# Editing a nanobody against an HTH cro/C1-type domain-containing protein

The target was a bacterial HTH cro/C1-type domain-containing protein.

Target sequence: MHLKKIIQLVKDRRESLQVTQEALAELSGVGLRTLKQFESGKGNPTLSTVQHIADALGMEVTLTIKDLRTDQ

Starting nanobody, numbered sequentially: QVKLEESGGGLVQAGGSLRLSCAASERLSSNYTMAWFRQAPGAEREFVAVIRGSNGITYYADSVKGRFTISRDNAKVTVYLQMNNLKREDTAVYFCAVNLGGPAFLTAENYDYWGQGTQVTVSS

All structures and binding changes described here were predicted by a computational model, not observed experimentally.

## CDR2 and its neighbouring loop

The first mutant, p.Arg52Leu, scored below the starting design, which served as the baseline. The edit replaced a positive charge in CDR2 with a hydrophobic side chain. Neither protein had a reliable placement on the target, so contacts could not explain the difference.

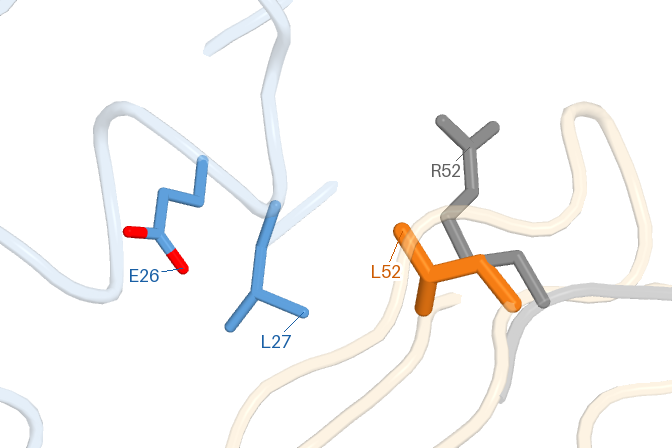
p.Arg52Leu near target Glu26 and Leu27, with the old binder overlaid on the new pose (old side chain gray, new orange, target residues blue). Only one of the repeated predictions is pictured each time, with dashes for its possible hydrogen bonds; the text counts only contacts that most of the models share.

For p.Arg52Gln + p.Tyr59Lys, the predicted effect was negative. This pair removed the charge at binder position 52 and put one in place of an aromatic ring further along CDR2. The binding geometry stayed uncertain.

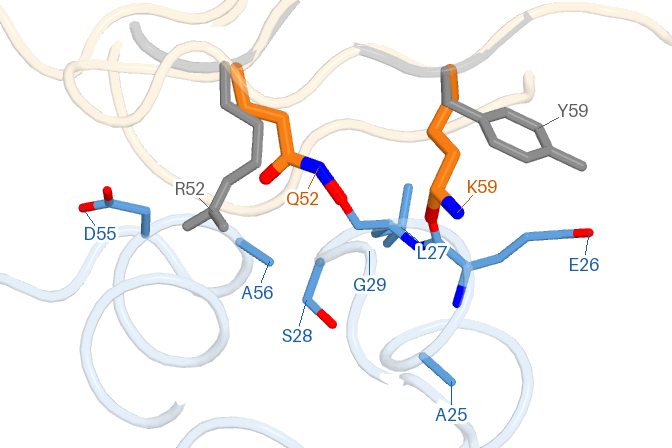
p.Arg52Gln + p.Tyr59Lys near target Glu26, Leu27 and Asp55, with the old binder overlaid on the new pose.

With p.Arg52His, the nanobody was less likely to bind, by the model. Again no dependable complex emerged. Histidine, like leucine, is shorter than arginine and usually uncharged, suggesting that reach or charge mattered here.

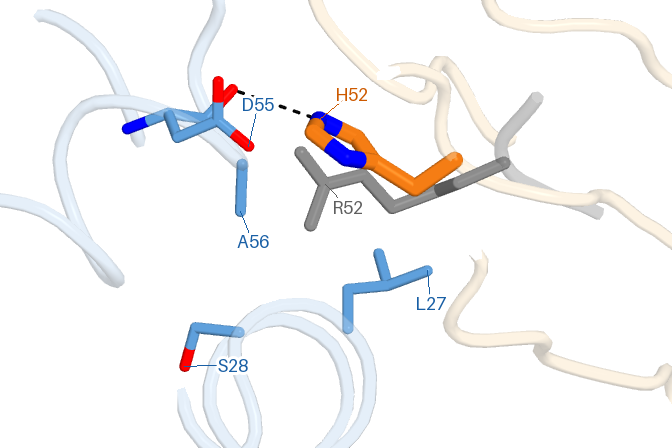
p.Arg52His near target Leu27, Asp55 and Ala56.

The mutant p.Tyr59Glu + p.Phe105Met scored below the baseline, which remained the starting design. It removed aromatic rings from both CDR2 and CDR3, but its placement was too doubtful to interpret.

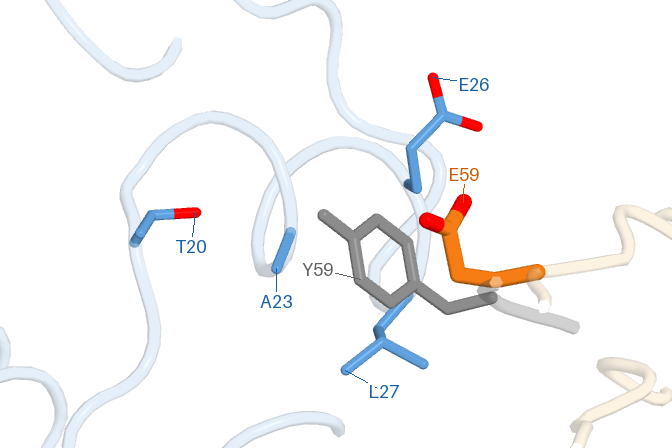
p.Tyr59Glu near target Ala23, Glu26 and Leu27.

## The loops against target Leu17, Leu27 and Asp55

Next, p.Ile57Asn + p.Pro103Ser + p.Asn110His scored far above the starting design and became the baseline. A well-defined complex now appeared. In CDR2, binder Asn57 hydrogen-bonded to the backbone of target Glu26 and packed against target Leu27. In CDR3, Ser103 bonded to the backbone of target Asp55 and Gly58, while His110 grazed target Leu17. Isoleucine and proline side chains cannot make hydrogen bonds, a plausible reason for the gain, though no single edit could be credited.

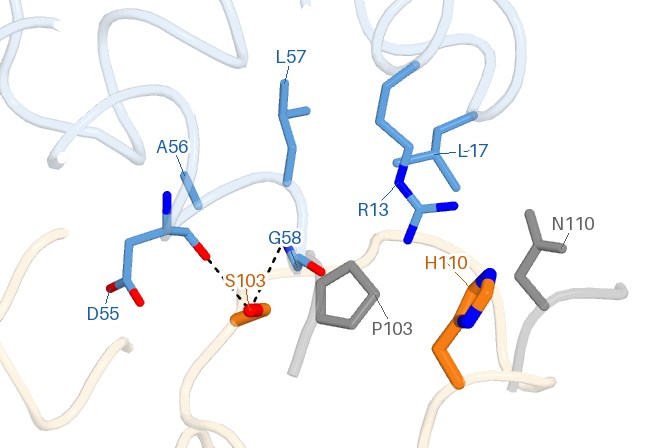
p.Pro103Ser and p.Asn110His near target Leu17, Asp55 and Gly58.

The predicted effect of p.Asn57Arg + p.Tyr59Phe was strongly negative. Binder Arg57 lay against target Leu27 and Gly29 but lacked asparagine's backbone bond. Phe59 kept tyrosine's packing on target Ala23, Glu26 and Leu27. Binder Phe105 left target Leu57, and a new salt bridge from binder Lys65 to target Glu22 evidently did not offset the losses.

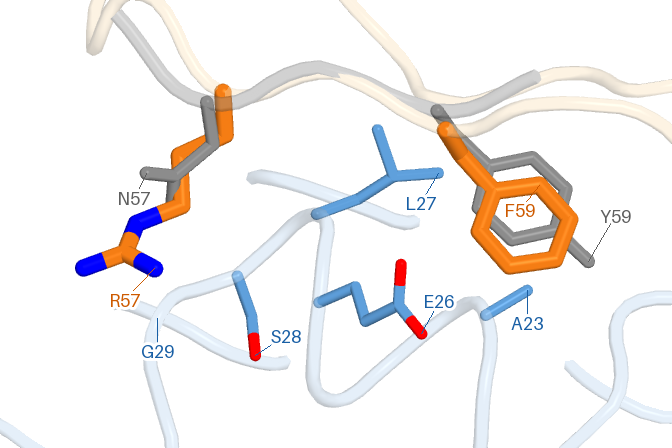
p.Asn57Arg + p.Tyr59Phe near target Ala23, Glu26, Leu27 and Gly29.

The mutant p.Asn57Pro + p.Phe105Ile + p.Leu106Phe was much less likely to bind, by the model. In CDR3, Phe106 packed on target Val19, Ala23 and Leu27 more fully than leucine had, but Ile105 kept only target Leu17, losing Leu57. Binder Pro57 could not bond to target Glu26, and backbone bonds from binder Asn55 to target Leu27 and binder Ser103 to target Asp55 also vanished. The added packing apparently could not make up for this.

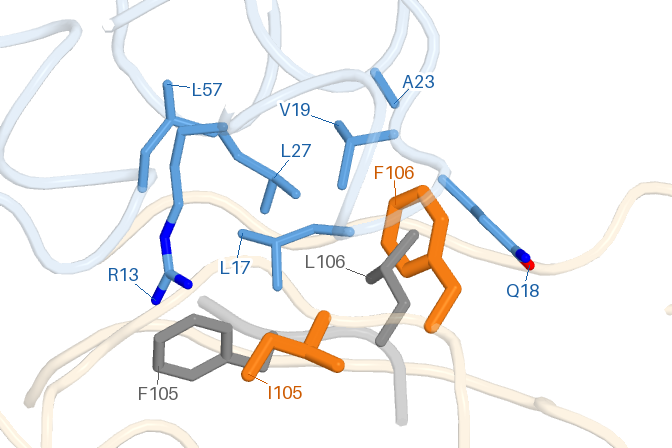
p.Phe105Ile and p.Leu106Phe near target Leu17, Val19, Leu27 and Leu57.

For p.Asn57His + p.Ser103Met, the predicted effect was about neutral, and the baseline was retained. Both positions traded backbone hydrogen bonds for packing: binder His57 on target Leu27 and Gly29, and Met103 on target Leu57 and Gly58. With extra packing from binder Val50, Tyr59 and Leu106, those bonds appeared replaceable.

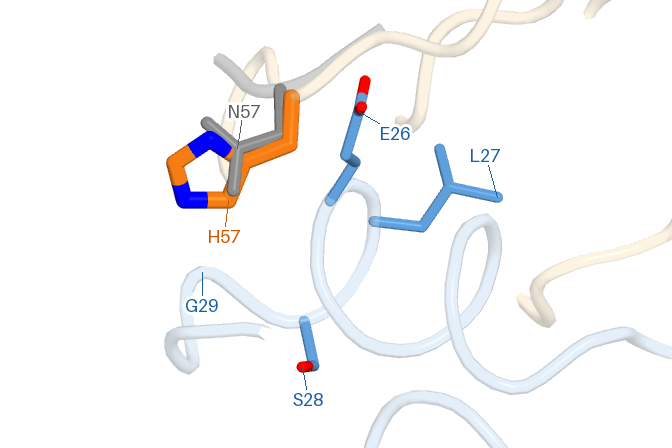
p.Asn57His near target Glu26, Leu27 and Gly29.

The pair p.Arg52Phe + p.Leu106Glu scored far below the baseline and had no reliable placement. Binder Arg52 had formed a salt bridge with target Asp55, bonded to the target's Leu27 backbone and packed on its Leu27 and Ala56. Phenylalanine could offer only the packing. Meanwhile, Glu106 put a charge where leucine had brushed hydrophobic target Val19 and Leu27, so either edit could have been responsible.

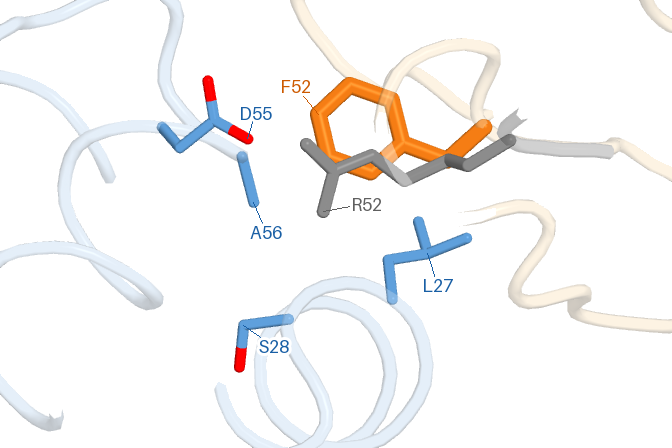
p.Arg52Phe near target Leu27, Asp55 and Ala56.

Alone, p.Leu106Thr had a large negative predicted effect. The smaller, more polar side chain gave up leucine's light contact with target Val19 and Leu27 and only grazed target Gln18, while binder Val50 gained packing on target Leu27. These modest shifts did not explain so large a drop.

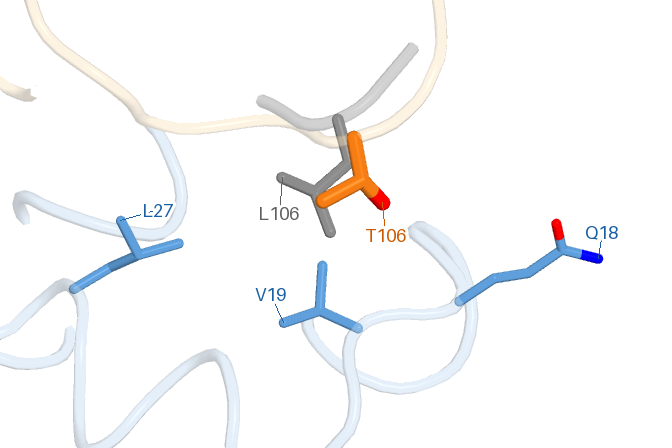
p.Leu106Thr near target Gln18, Val19 and Leu27.

## The surface around target Ala23 and Glu26

The edits p.Tyr59Asn + p.Ser103Asn + p.Phe105Trp made binding far less likely, by the model, and left the complex ill defined. They removed the binder ring covering target Ala23, Glu26 and Leu27, and enlarged both the serine bonded to the target backbone and the ring beside target Leu17 and Leu57. Lost packing and crowding were both possible causes.

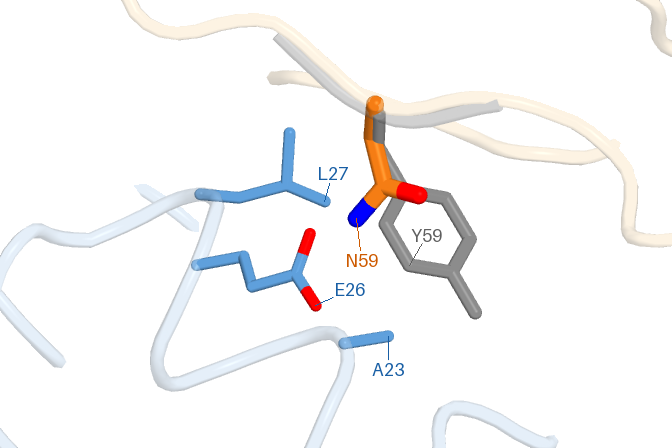
p.Tyr59Asn near target Ala23, Glu26 and Leu27, with the mutant overlaid on the baseline's pose.

The mutant p.Asn57Met + p.Tyr59Ser fell far below the baseline in score, also without a dependable placement. Methionine could not reproduce binder Asn57's bond to target Glu26, and serine was probably too small to cover the helix surface beneath binder Tyr59.

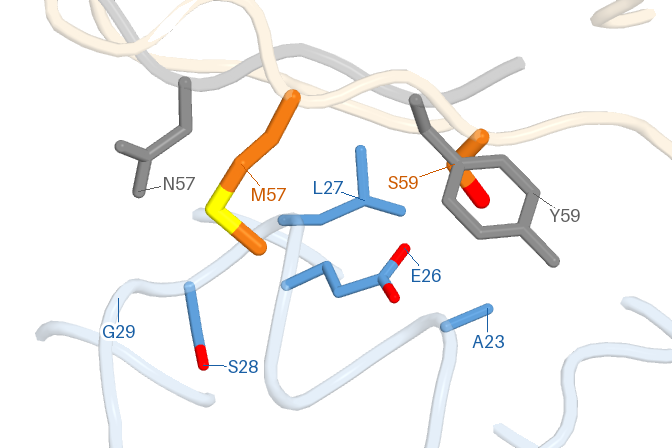
p.Asn57Met + p.Tyr59Ser near target Ala23, Glu26 and Leu27.

For p.Ser54Pro + p.Tyr59Arg, the predicted effect was sharply negative, and the geometry became uncertain. Binder Ser54 had only skimmed target Asp55, but proline may have distorted CDR2. Alternatively, arginine may have been a poor substitute for tyrosine's flat ring, despite the target's nearby glutamates.

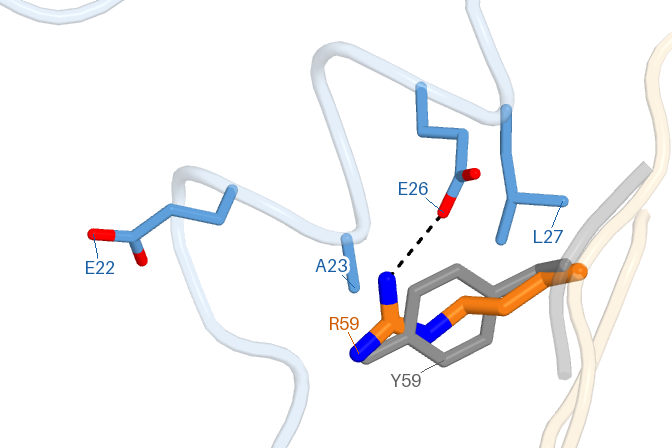
p.Tyr59Arg near target Glu22, Ala23, Glu26 and Leu27.

## CDR3 and CDR2 around target Gly58 and Leu27

The combination p.Ser103Tyr + p.Leu106Thr scored above the baseline and replaced it. Binder Tyr103 exchanged serine's hydrogen bonds for packing on target Gly58, whose lack of a side chain lets a ring approach closely. Thr106 lightly touched target Gln18, Val19, Ala23 and Leu27, and binder Val50, Tyr59 and Ala104 gained packing, although Phe105 left target Leu57. Since p.Leu106Thr alone had scored poorly, tyrosine accounted for the recovery. Whether threonine helped alongside it was untested.

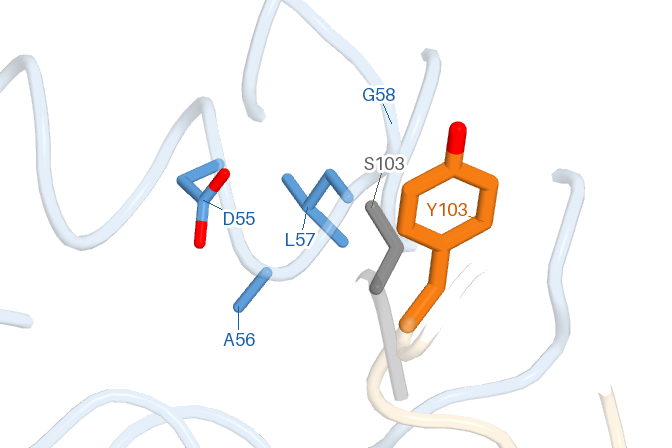
p.Ser103Tyr near target Asp55, Leu57 and Gly58.

With p.Tyr103Gln, binding became less likely, by the model. Glutamine still packed on target Gly58, so the contact partner did not explain the decline. A broad, rigid ring probably suited this surface better than a flexible amide.

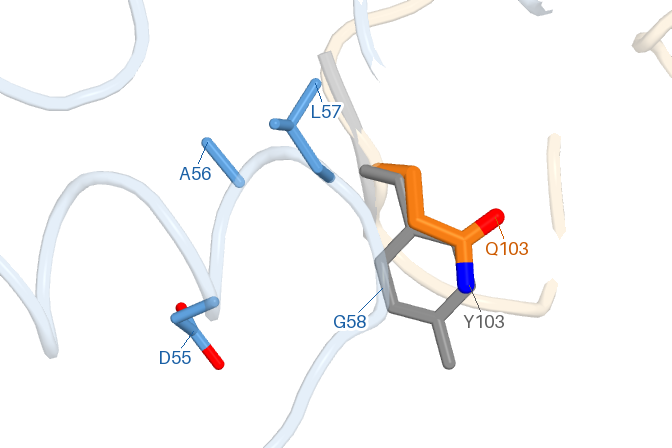
p.Tyr103Gln near target Leu57 and Gly58.

The mutant p.Arg52Trp + p.Asn57Tyr + p.Tyr59Leu scored far below the baseline and could not be placed reliably. It removed the charge paired with target Asp55, replaced the side chains bonded to the target's Glu26 and Leu27 backbone, and shrank the residue over target Ala23. Their separate costs were unknown.

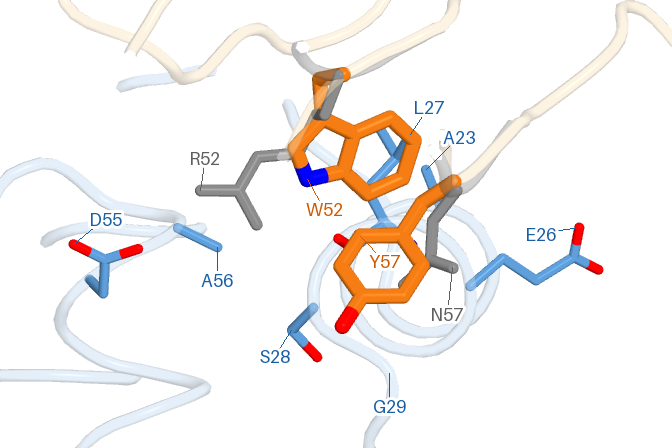
p.Arg52Trp and p.Asn57Tyr near target Glu26, Leu27 and Asp55, with the mutant overlaid on the baseline's pose.

The pair p.Asn57Arg + p.Glu109Gln scored about level with the baseline and was not adopted. Binder Arg57 lost the backbone bond but packed on target Glu26, Leu27 and Gly29. In CDR3, Gln109 hydrogen-bonded to target Gln18, which glutamate had only grazed, perhaps compensating. Arginine at binder position 57 was thus tolerated here, unlike in the earlier mutant carrying Phe59.

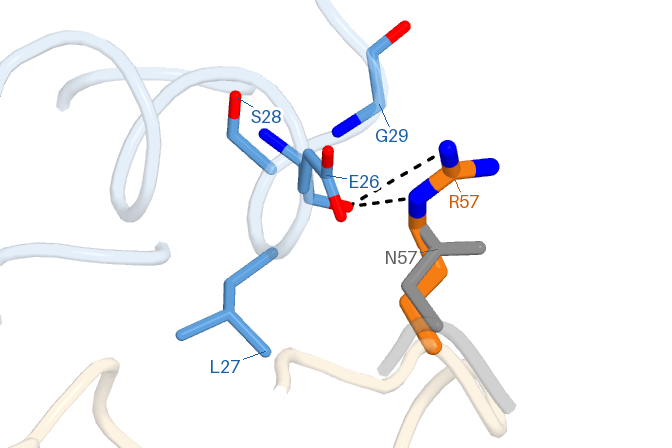
p.Asn57Arg near target Glu26, Leu27 and Gly29.

The predicted effect of p.Tyr111Val was positive, and this mutant became the baseline. Neither side chain at this CDR3 position touched the target consistently, so the benefit was probably indirect, through loop shape. Binder Tyr103 now also reached target Leu17 and Leu57, and Arg52 added a bond to the backbone of target Asp55. In exchange, binder Tyr59, Ala104 and Phe105 stopped packing on target Glu22, Ala56 and Leu17, respectively.

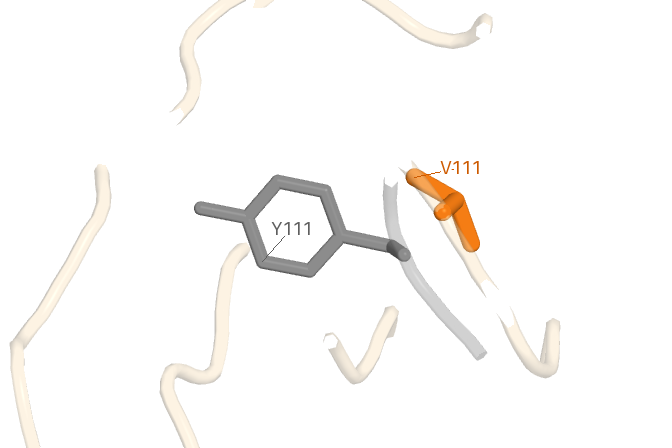
p.Tyr111Val, with no target residue close enough to be drawn.

## The interface as a whole

The best design carried p.Ile57Asn + p.Pro103Tyr + p.Leu106Thr + p.Asn110His + p.Tyr111Val. It scored far above the start, with a confidently predicted interface.

Final sequence: QVKLEESGGGLVQAGGSLRLSCAASERLSSNYTMAWFRQAPGAEREFVAVIRGSNGNTYYADSVKGRFTISRDNAKVTVYLQMNNLKREDTAVYFCAVNLGGYAFTTAEHVDYWGQGTQVTVSS

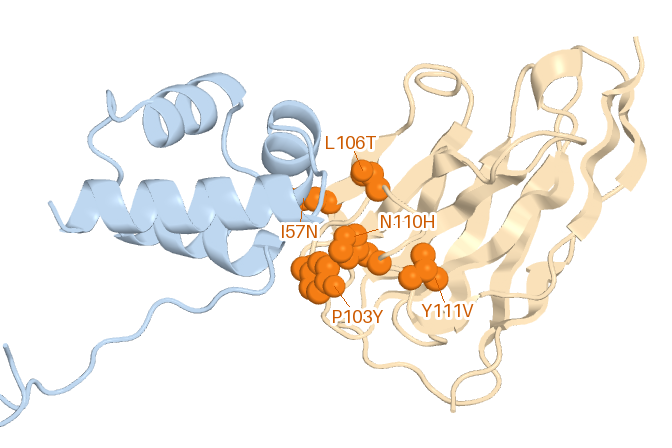
The final complex, with the target pale blue, the binder pale orange and side chains differing from the start as orange spheres.

The predictions favored a binder that surrounded target Leu27, using Val50, Arg52, Asn57, Tyr59 and Ala104 for packing, and that hydrogen-bonded to exposed target backbone through Arg52, Asn55, Asn57 and Ala104. Binder position 52 suited a long, positive side chain able to pair with target Asp55. Position 59 appeared to suit tyrosine over target Ala23 and Glu26, although it was never edited alone. Position 57 suited asparagine, with histidine or arginine tolerated in some combinations.

In CDR3, the model favored an aromatic ring at position 103 against target Leu17, Leu57 and Gly58, and valine over tyrosine at position 111. Binder Thr107 and His110 added packing on target Gln18 and Leu17. The predictions argued against replacing binder Arg52 or Tyr59, introducing proline into CDR2, or using Thr106 without Tyr103.